# Design review: a minibinder against a TlpA family disulfide reductase

The target, a TlpA family protein disulfide reductase from Bacteroidota: MENTQEQNTIKAPELRVEQWIDANGNKLEQPIKLSDYEGKYKIIYCFQHWCPGCHSVGLPSLKKLVDAFEGNDKIAFLGVQTVFEGAHANTYDKILETQKKYGLKIPFGHDPGKGQSTIMQDYRTGGTPWFIFIDKENNVVFADFHINVDGTIKYFKEAAK

The starting minibinder, 86 residues long: GFEELLEFFREYYGDNLEEMEELMAELYRKAYGDEDATAEDIENLSDEELLEFAEKAAEYKAKNRSKEQGKNFYLFVLLYIYLRNE

The two are predicted to dock like this:
């Protein structure tokens, strides 16, 4: 699972993202929390709509992961627009547009924080695109700009049986 | 590839290039220390001036964020140049 020597395992901070749509694009009444996924693996994908790498590499990679685990209730996926610049372009409506464009039947969040994404602050993300893997005990076990999609699928097919 | 990415950006920004220009103006203000720069100023830059800006802004982001963020922004400026010249 760990892809770098600099990766440290930490307890996953609880999410503070306030605005969400569900897997079908409907606005959620309650914010998603990690405790909603107790006992499951969690993958969080961080993007910004203006971000070319998010569209060219990150979202296609996420789509492959989501498709490979369709119907698996041991692993959950979340997409989050983690805004830290270009707030006028990275608007709330863009999370639905992105969900639809890539056919991603997973919840999406909009995280502008108070000028900087709460996930960027709490998880110390490097920017976007960014992947965070959280294990069943709520430890962050991977965080990086890049993933090995096939290796990730192979790993989680065994781990999330 | 680049062509697929350009099509995505055309779909999102092709009828509203000002959103791209405003994001560039935001970074132009930071990278050059020019608090008065606007989206209109970006629109009026030549392609050569935009490429010069892209290089300076990528260096600024590499220093202040990461090299990945710098490359990401450089690509954003390239996409803008292509779209406005269609």

The site centres on target residues H49 to S56, where a loop carrying W50 runs into a helix at P52. Binder helices 1 and 5 meet this stretch, and helix 1 also reaches the target's E97 and K101. Helix 2 lies along the target loop from F84 to A89, while helix 5 extends to target T128 and F145. All structures and binding outcomes here are computational estimates, with no measurement behind them.

Each mutant is compared with the parent, meaning the best design up to that point.

## Around the target's W50, P52 and G86

E26Y, in binder helix 2, is predicted to destabilize the complex greatly. In the parent, the glutamate hydrogen bonds to the backbone of target G86. A carboxylate suits an exposed backbone amide, and the bulkier tyrosine probably cannot reproduce that geometry. The mutant has no reliable pose, so its own contacts are unknown.

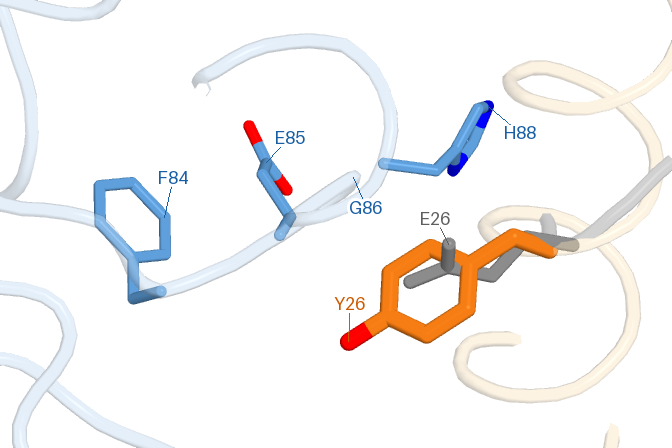
E26Y beside target F84, E85, G86 and H88, with the old side chain in gray, the new one in orange and target residues in blue. The close-ups each come from a single predicted structure, whose polar contacts are dashed; the description keeps to bonds found in a majority of the models.

With N72L, in helix 5, predicted affinity falls steeply. The parent's asparagine forms a hydrogen bond with the backbone of target G53. Leucine is similar in size but has no polar group to offer, and the mutant cannot be placed on the target with confidence. The likely lesson is that this backbone needs a polar partner.

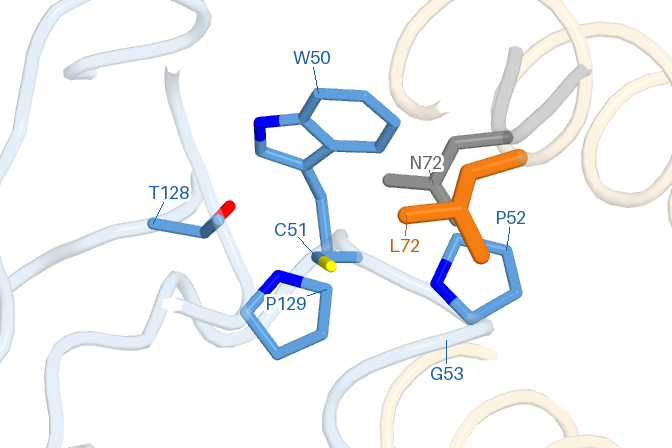
N72L laid onto the parent's pose, near target W50, P52, G53 and T128.

F9T, in helix 1, brings a large predicted loss. The phenylalanine rests against target P52, a favourable pairing of an aromatic face with a proline ring. Threonine is short, branched at its beta carbon and less suited to a helix. It plausibly leaves the proline uncovered, though no dependable bound structure emerges to confirm this.

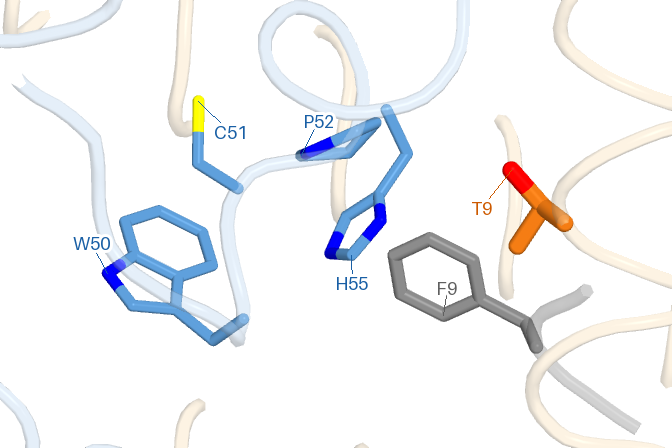
F9T with target W50, C51, P52 and H55.

Predicted affinity decreases with L5F, one turn earlier in the same helix. Leucine lies against target P52 and S56, and phenylalanine touches the same residues. The contacts alone do not explain the loss; the larger, stiffer ring may simply fit less comfortably.

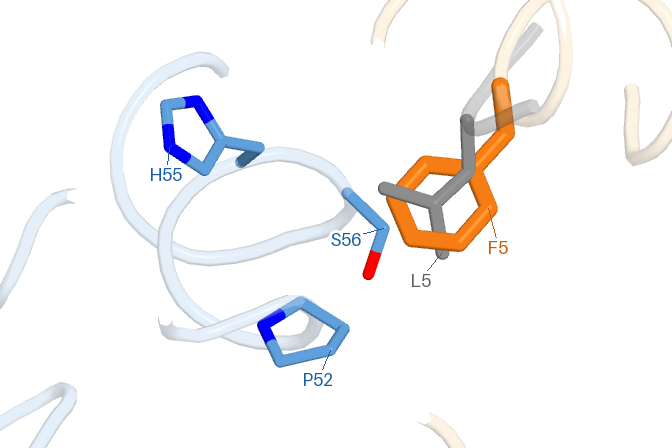
L5F with target P52, H55 and S56.

Y12F, further along helix 1, leaves predicted affinity about level, and the parent is retained. Tyrosine sits against target H49 and E97. Without the hydroxyl, the ring keeps H49 and meets target H55 and K101 in place of E97. The hydroxyl therefore seems to offer little net benefit.

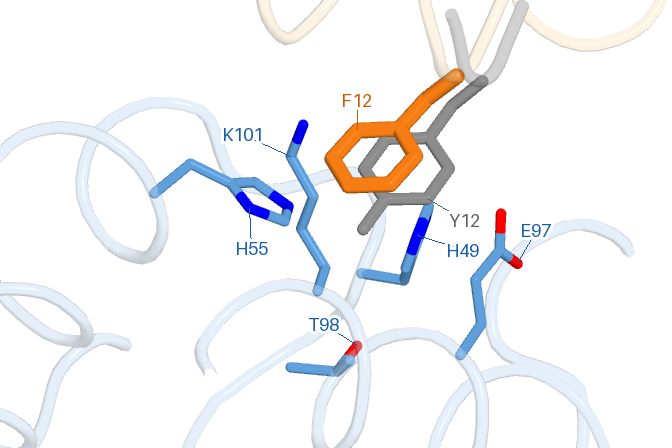
Y12F among target H49, H55, E97 and K101.

F9N is predicted to destabilize the complex. Where phenylalanine covers target P52, the small, polar asparagine makes no lasting contact with the target. The penalty is milder than with threonine, but both results suggest that position 9 needs enough nonpolar surface to reach the proline.

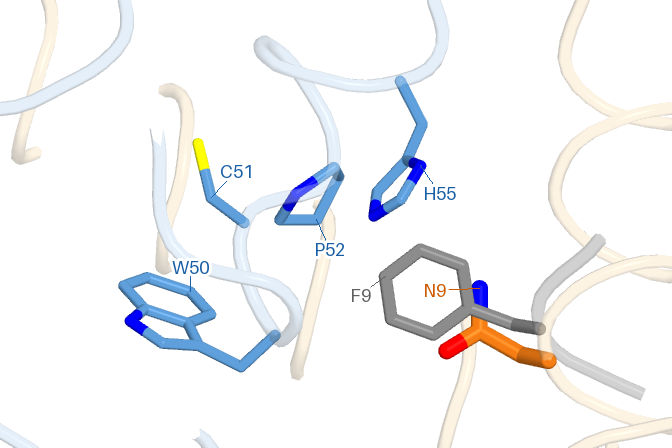
F9N with target W50, C51, P52 and H55.

For F9W, predicted affinity falls sharply. Tryptophan keeps the contact with target P52 and adds one with target W50, yet binder L5 loses its hold on P52. The larger ring may crowd its neighbour away from the proline. With smaller and larger replacements both faring worse, phenylalanine appears to be a close fit for this space.

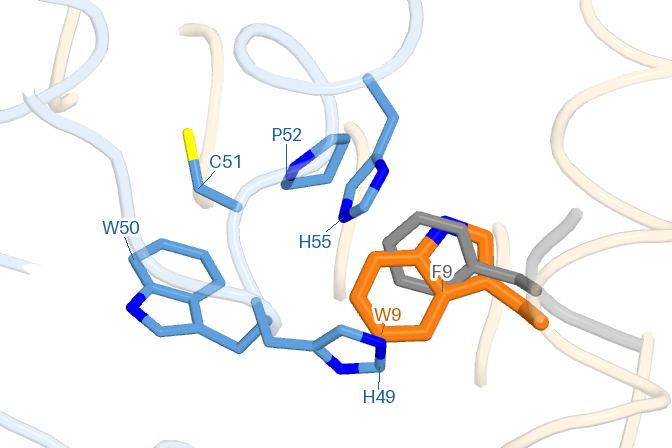
F9W with target H49, W50, P52 and H55.

F76D, in helix 5, produces a large predicted loss. The parent's ring lies across target W50 and P52, and the mutant finds no convincing binding position. Aspartate removes that nonpolar cover and would put a charge against a hydrophobic patch, probably at a high cost in lost hydration.

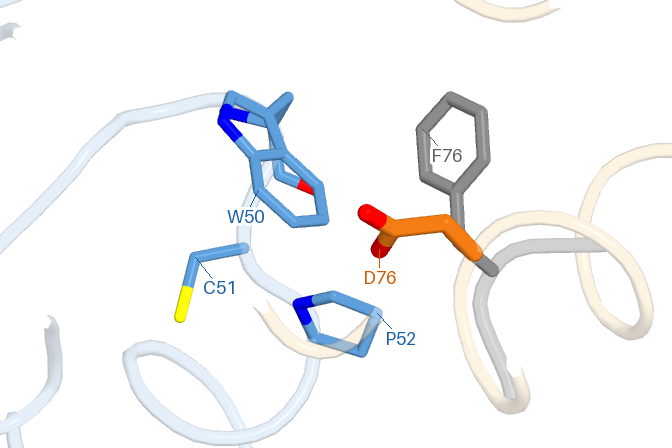
F76D laid onto the parent's pose, beside target W50, C51 and P52.

## Helix 1 along the target's H49 and S56

Y13R makes no appreciable difference to predicted affinity and is not carried forward. Tyrosine both leans on target H49 and hydrogen bonds to it, whereas arginine only grazes target A89. Elsewhere, binder E68 gains contact with target H146, and binder L23 loses contact with target G86. Either the tyrosine's interactions are worth little or these rearrangements offset their removal.

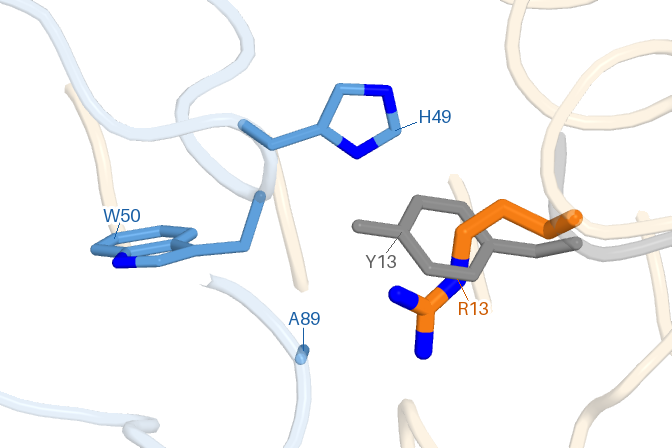
Y13R with target H49, W50 and A89.

Predicted affinity holds roughly steady with L5V, so leucine stays. Valine reaches target P52 and S56 just as leucine does. Set beside L5F, this suggests that position 5 accepts a smaller aliphatic side chain more readily than a large aromatic one.

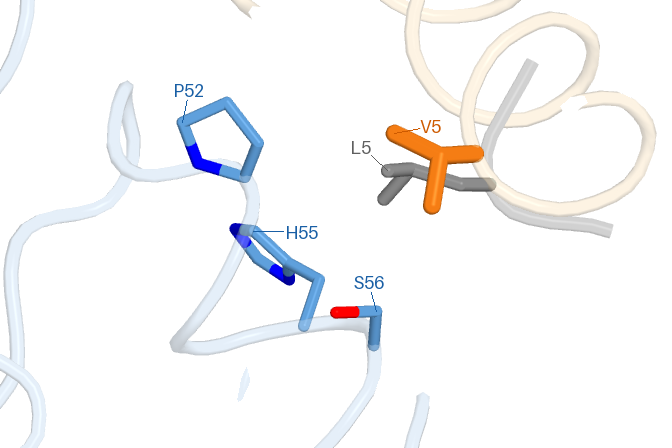
L5V with target P52, H55 and S56.

Y12E is predicted to stabilize the complex greatly, and this mutant becomes the parent. Glutamate keeps the tyrosine's packing against target H49 and adds a hydrogen bond to it. Histidine can donate a hydrogen bond to a carboxylate, an option the phenylalanine of Y12F lacks, and that may account for the gain. The new side chain also sits close to target E97, but any repulsion between the acids is apparently outweighed.

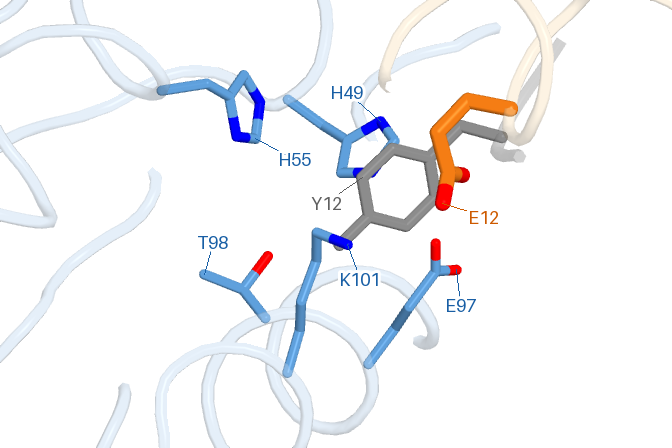
Y12E among target H49, H55, E97 and K101.

## Helices 2 and 5 at the target's F84–A89 loop

On the Y12E parent, L23I in helix 2 causes a large predicted loss. Leucine nestles against target W50 and G86, with a backbone hydrogen bond to target H88. Isoleucine is just as large and similarly hydrophobic, but the mutant yields no trustworthy pose. Moving the branch point next to the main chain probably spoils the fit, which would make shape as important as hydrophobicity here.

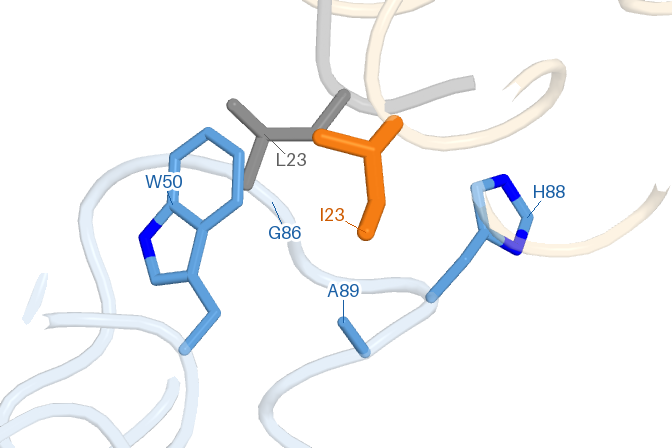
L23I with target W50, G86, H88 and A89.

With Q69E, in helix 5, predicted affinity increases, making Y12E/Q69E the parent. Glutamine touches target G127 and hydrogen bonds to the backbone of target T128. Glutamate keeps both interactions and also lies against target F84 and F145, despite approaching the like charge of target E85. A carboxylate may be the stronger partner for that backbone, and the broader packing may help.

The changes spread beyond position 69. Binder E19 now rests on target H88, and binder L23 trades target G86 for E85. Binder E11 loses its salt bridge to target K101, and binder E12 loses its hydrogen bond to target H49. The gain thus cannot be assigned to one contact, and that hydrogen bond may not be the whole explanation for Y12E.

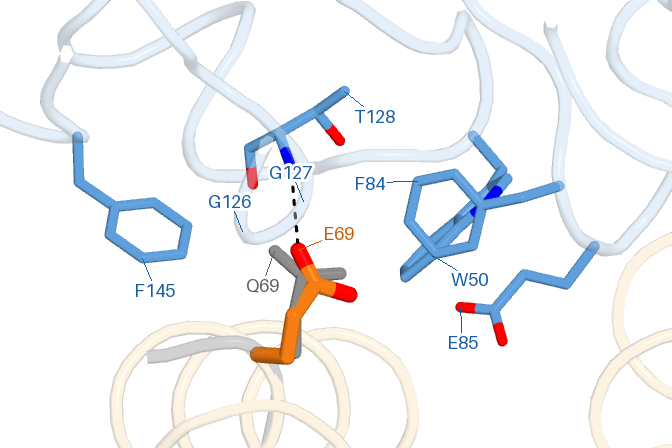
Q69E among target F84, E85, G127, T128 and F145.

E22T, in helix 2, is predicted to be essentially neutral, and the parent stands. Glutamate and threonine both lie against target H88. The contact seems to need neither the charge nor the length of glutamate.

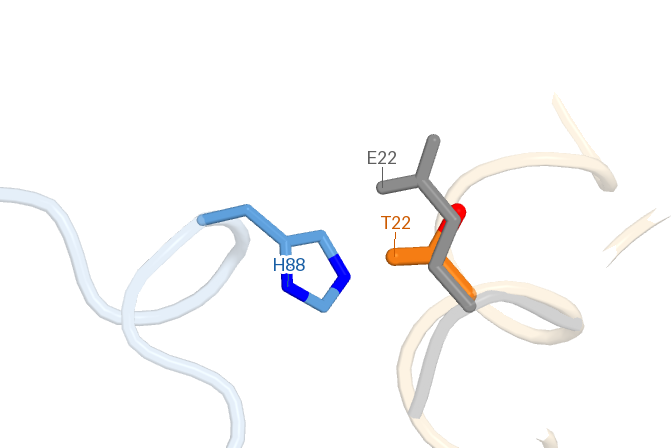
E22T beside target H88.

## The flanks at the target's S56 and F145

L5F, now made on Y12E/Q69E, lowers predicted affinity greatly. Leucine touches target P52 and S56, but this time phenylalanine keeps only S56. Binder E19 also gives up its packing on target H88, gaining contact with target A89 and a salt bridge to target K94. The mutation is unfavourable in both backgrounds, and losing the proline contact may be why it costs more here.

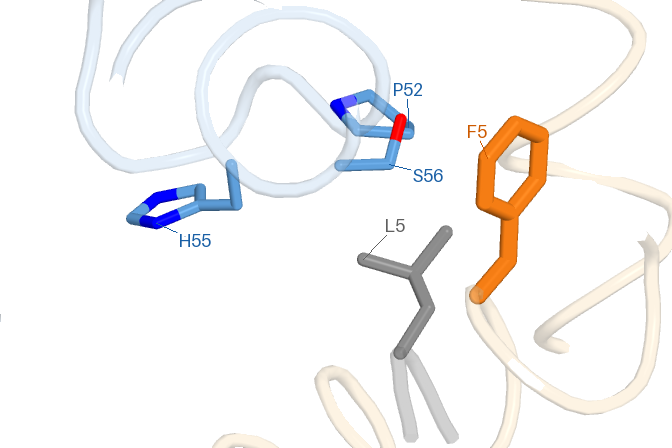
L5F in the Y12E/Q69E background, with target P52, H55 and S56.

E68W, in helix 5, is predicted to destabilize the complex severely. Glutamate lies against target F145, while tryptophan merely brushes target T128. The whole binder shifts: its L5 leaves target S56, and its E19 loses both the packing and the backbone hydrogen bond with target H88. An aromatic side chain might look like a natural partner for F145, but the indole apparently cannot be accommodated in the parent's pose.

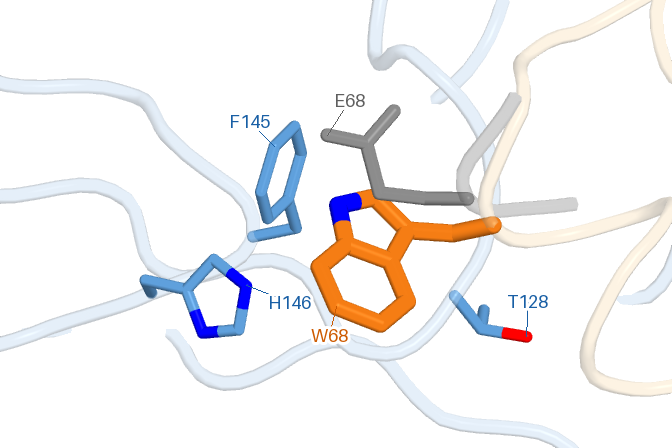
E68W with target T128, F145 and H146.

## The interface as a whole

The best design of the series is Y12E/Q69E, with a confidently modelled interface and a large predicted gain over the start.

Its sequence: GFEELLEFFREEYGDNLEEMEELMAELYRKAYGDEDATAEDIENLSDEELLEFAEKAAEYKAKNRSKEEGKNFYLFVLLYIYLRNE

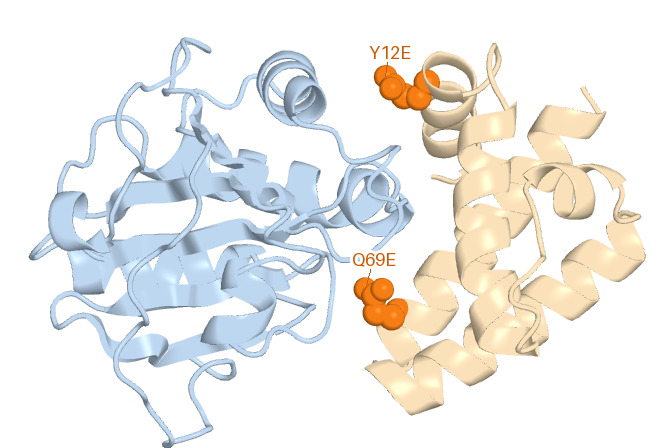
The final complex, with the target in pale blue, the binder in pale orange and the side chains changed by Y12E/Q69E as orange spheres.

The predictions favour a closely fitted nonpolar cover over target W50 and P52, supplied by binder L5, F9, L23 and F76 together with the untested F73, L75 and L79. Among the side chains compared, they prefer phenylalanine at 9 and 76, leucine at 23, and leucine or valine at 5.

Around that core, they favour polar side chains that can hydrogen bond to the target's backbone: binder E26 to G86, N72 to G53 and E69 to T128. Glutamate is also preferred at binder position 12, beside target H49. Both E12 and E69 lie near acidic target residues, so a neighbouring like charge is not enough to rule out a substitution. Binder positions 13 and 22 look more permissive, though each has been tested with only one alternative.

The predictions disfavour small polar or charged residues in the core, hydrophobic or aromatic replacements for the backbone partners at 26 and 72, and beta branching at 23. They also disfavour added aromatic bulk at 5, 9 and 68, where a larger ring can cost contacts elsewhere in the interface.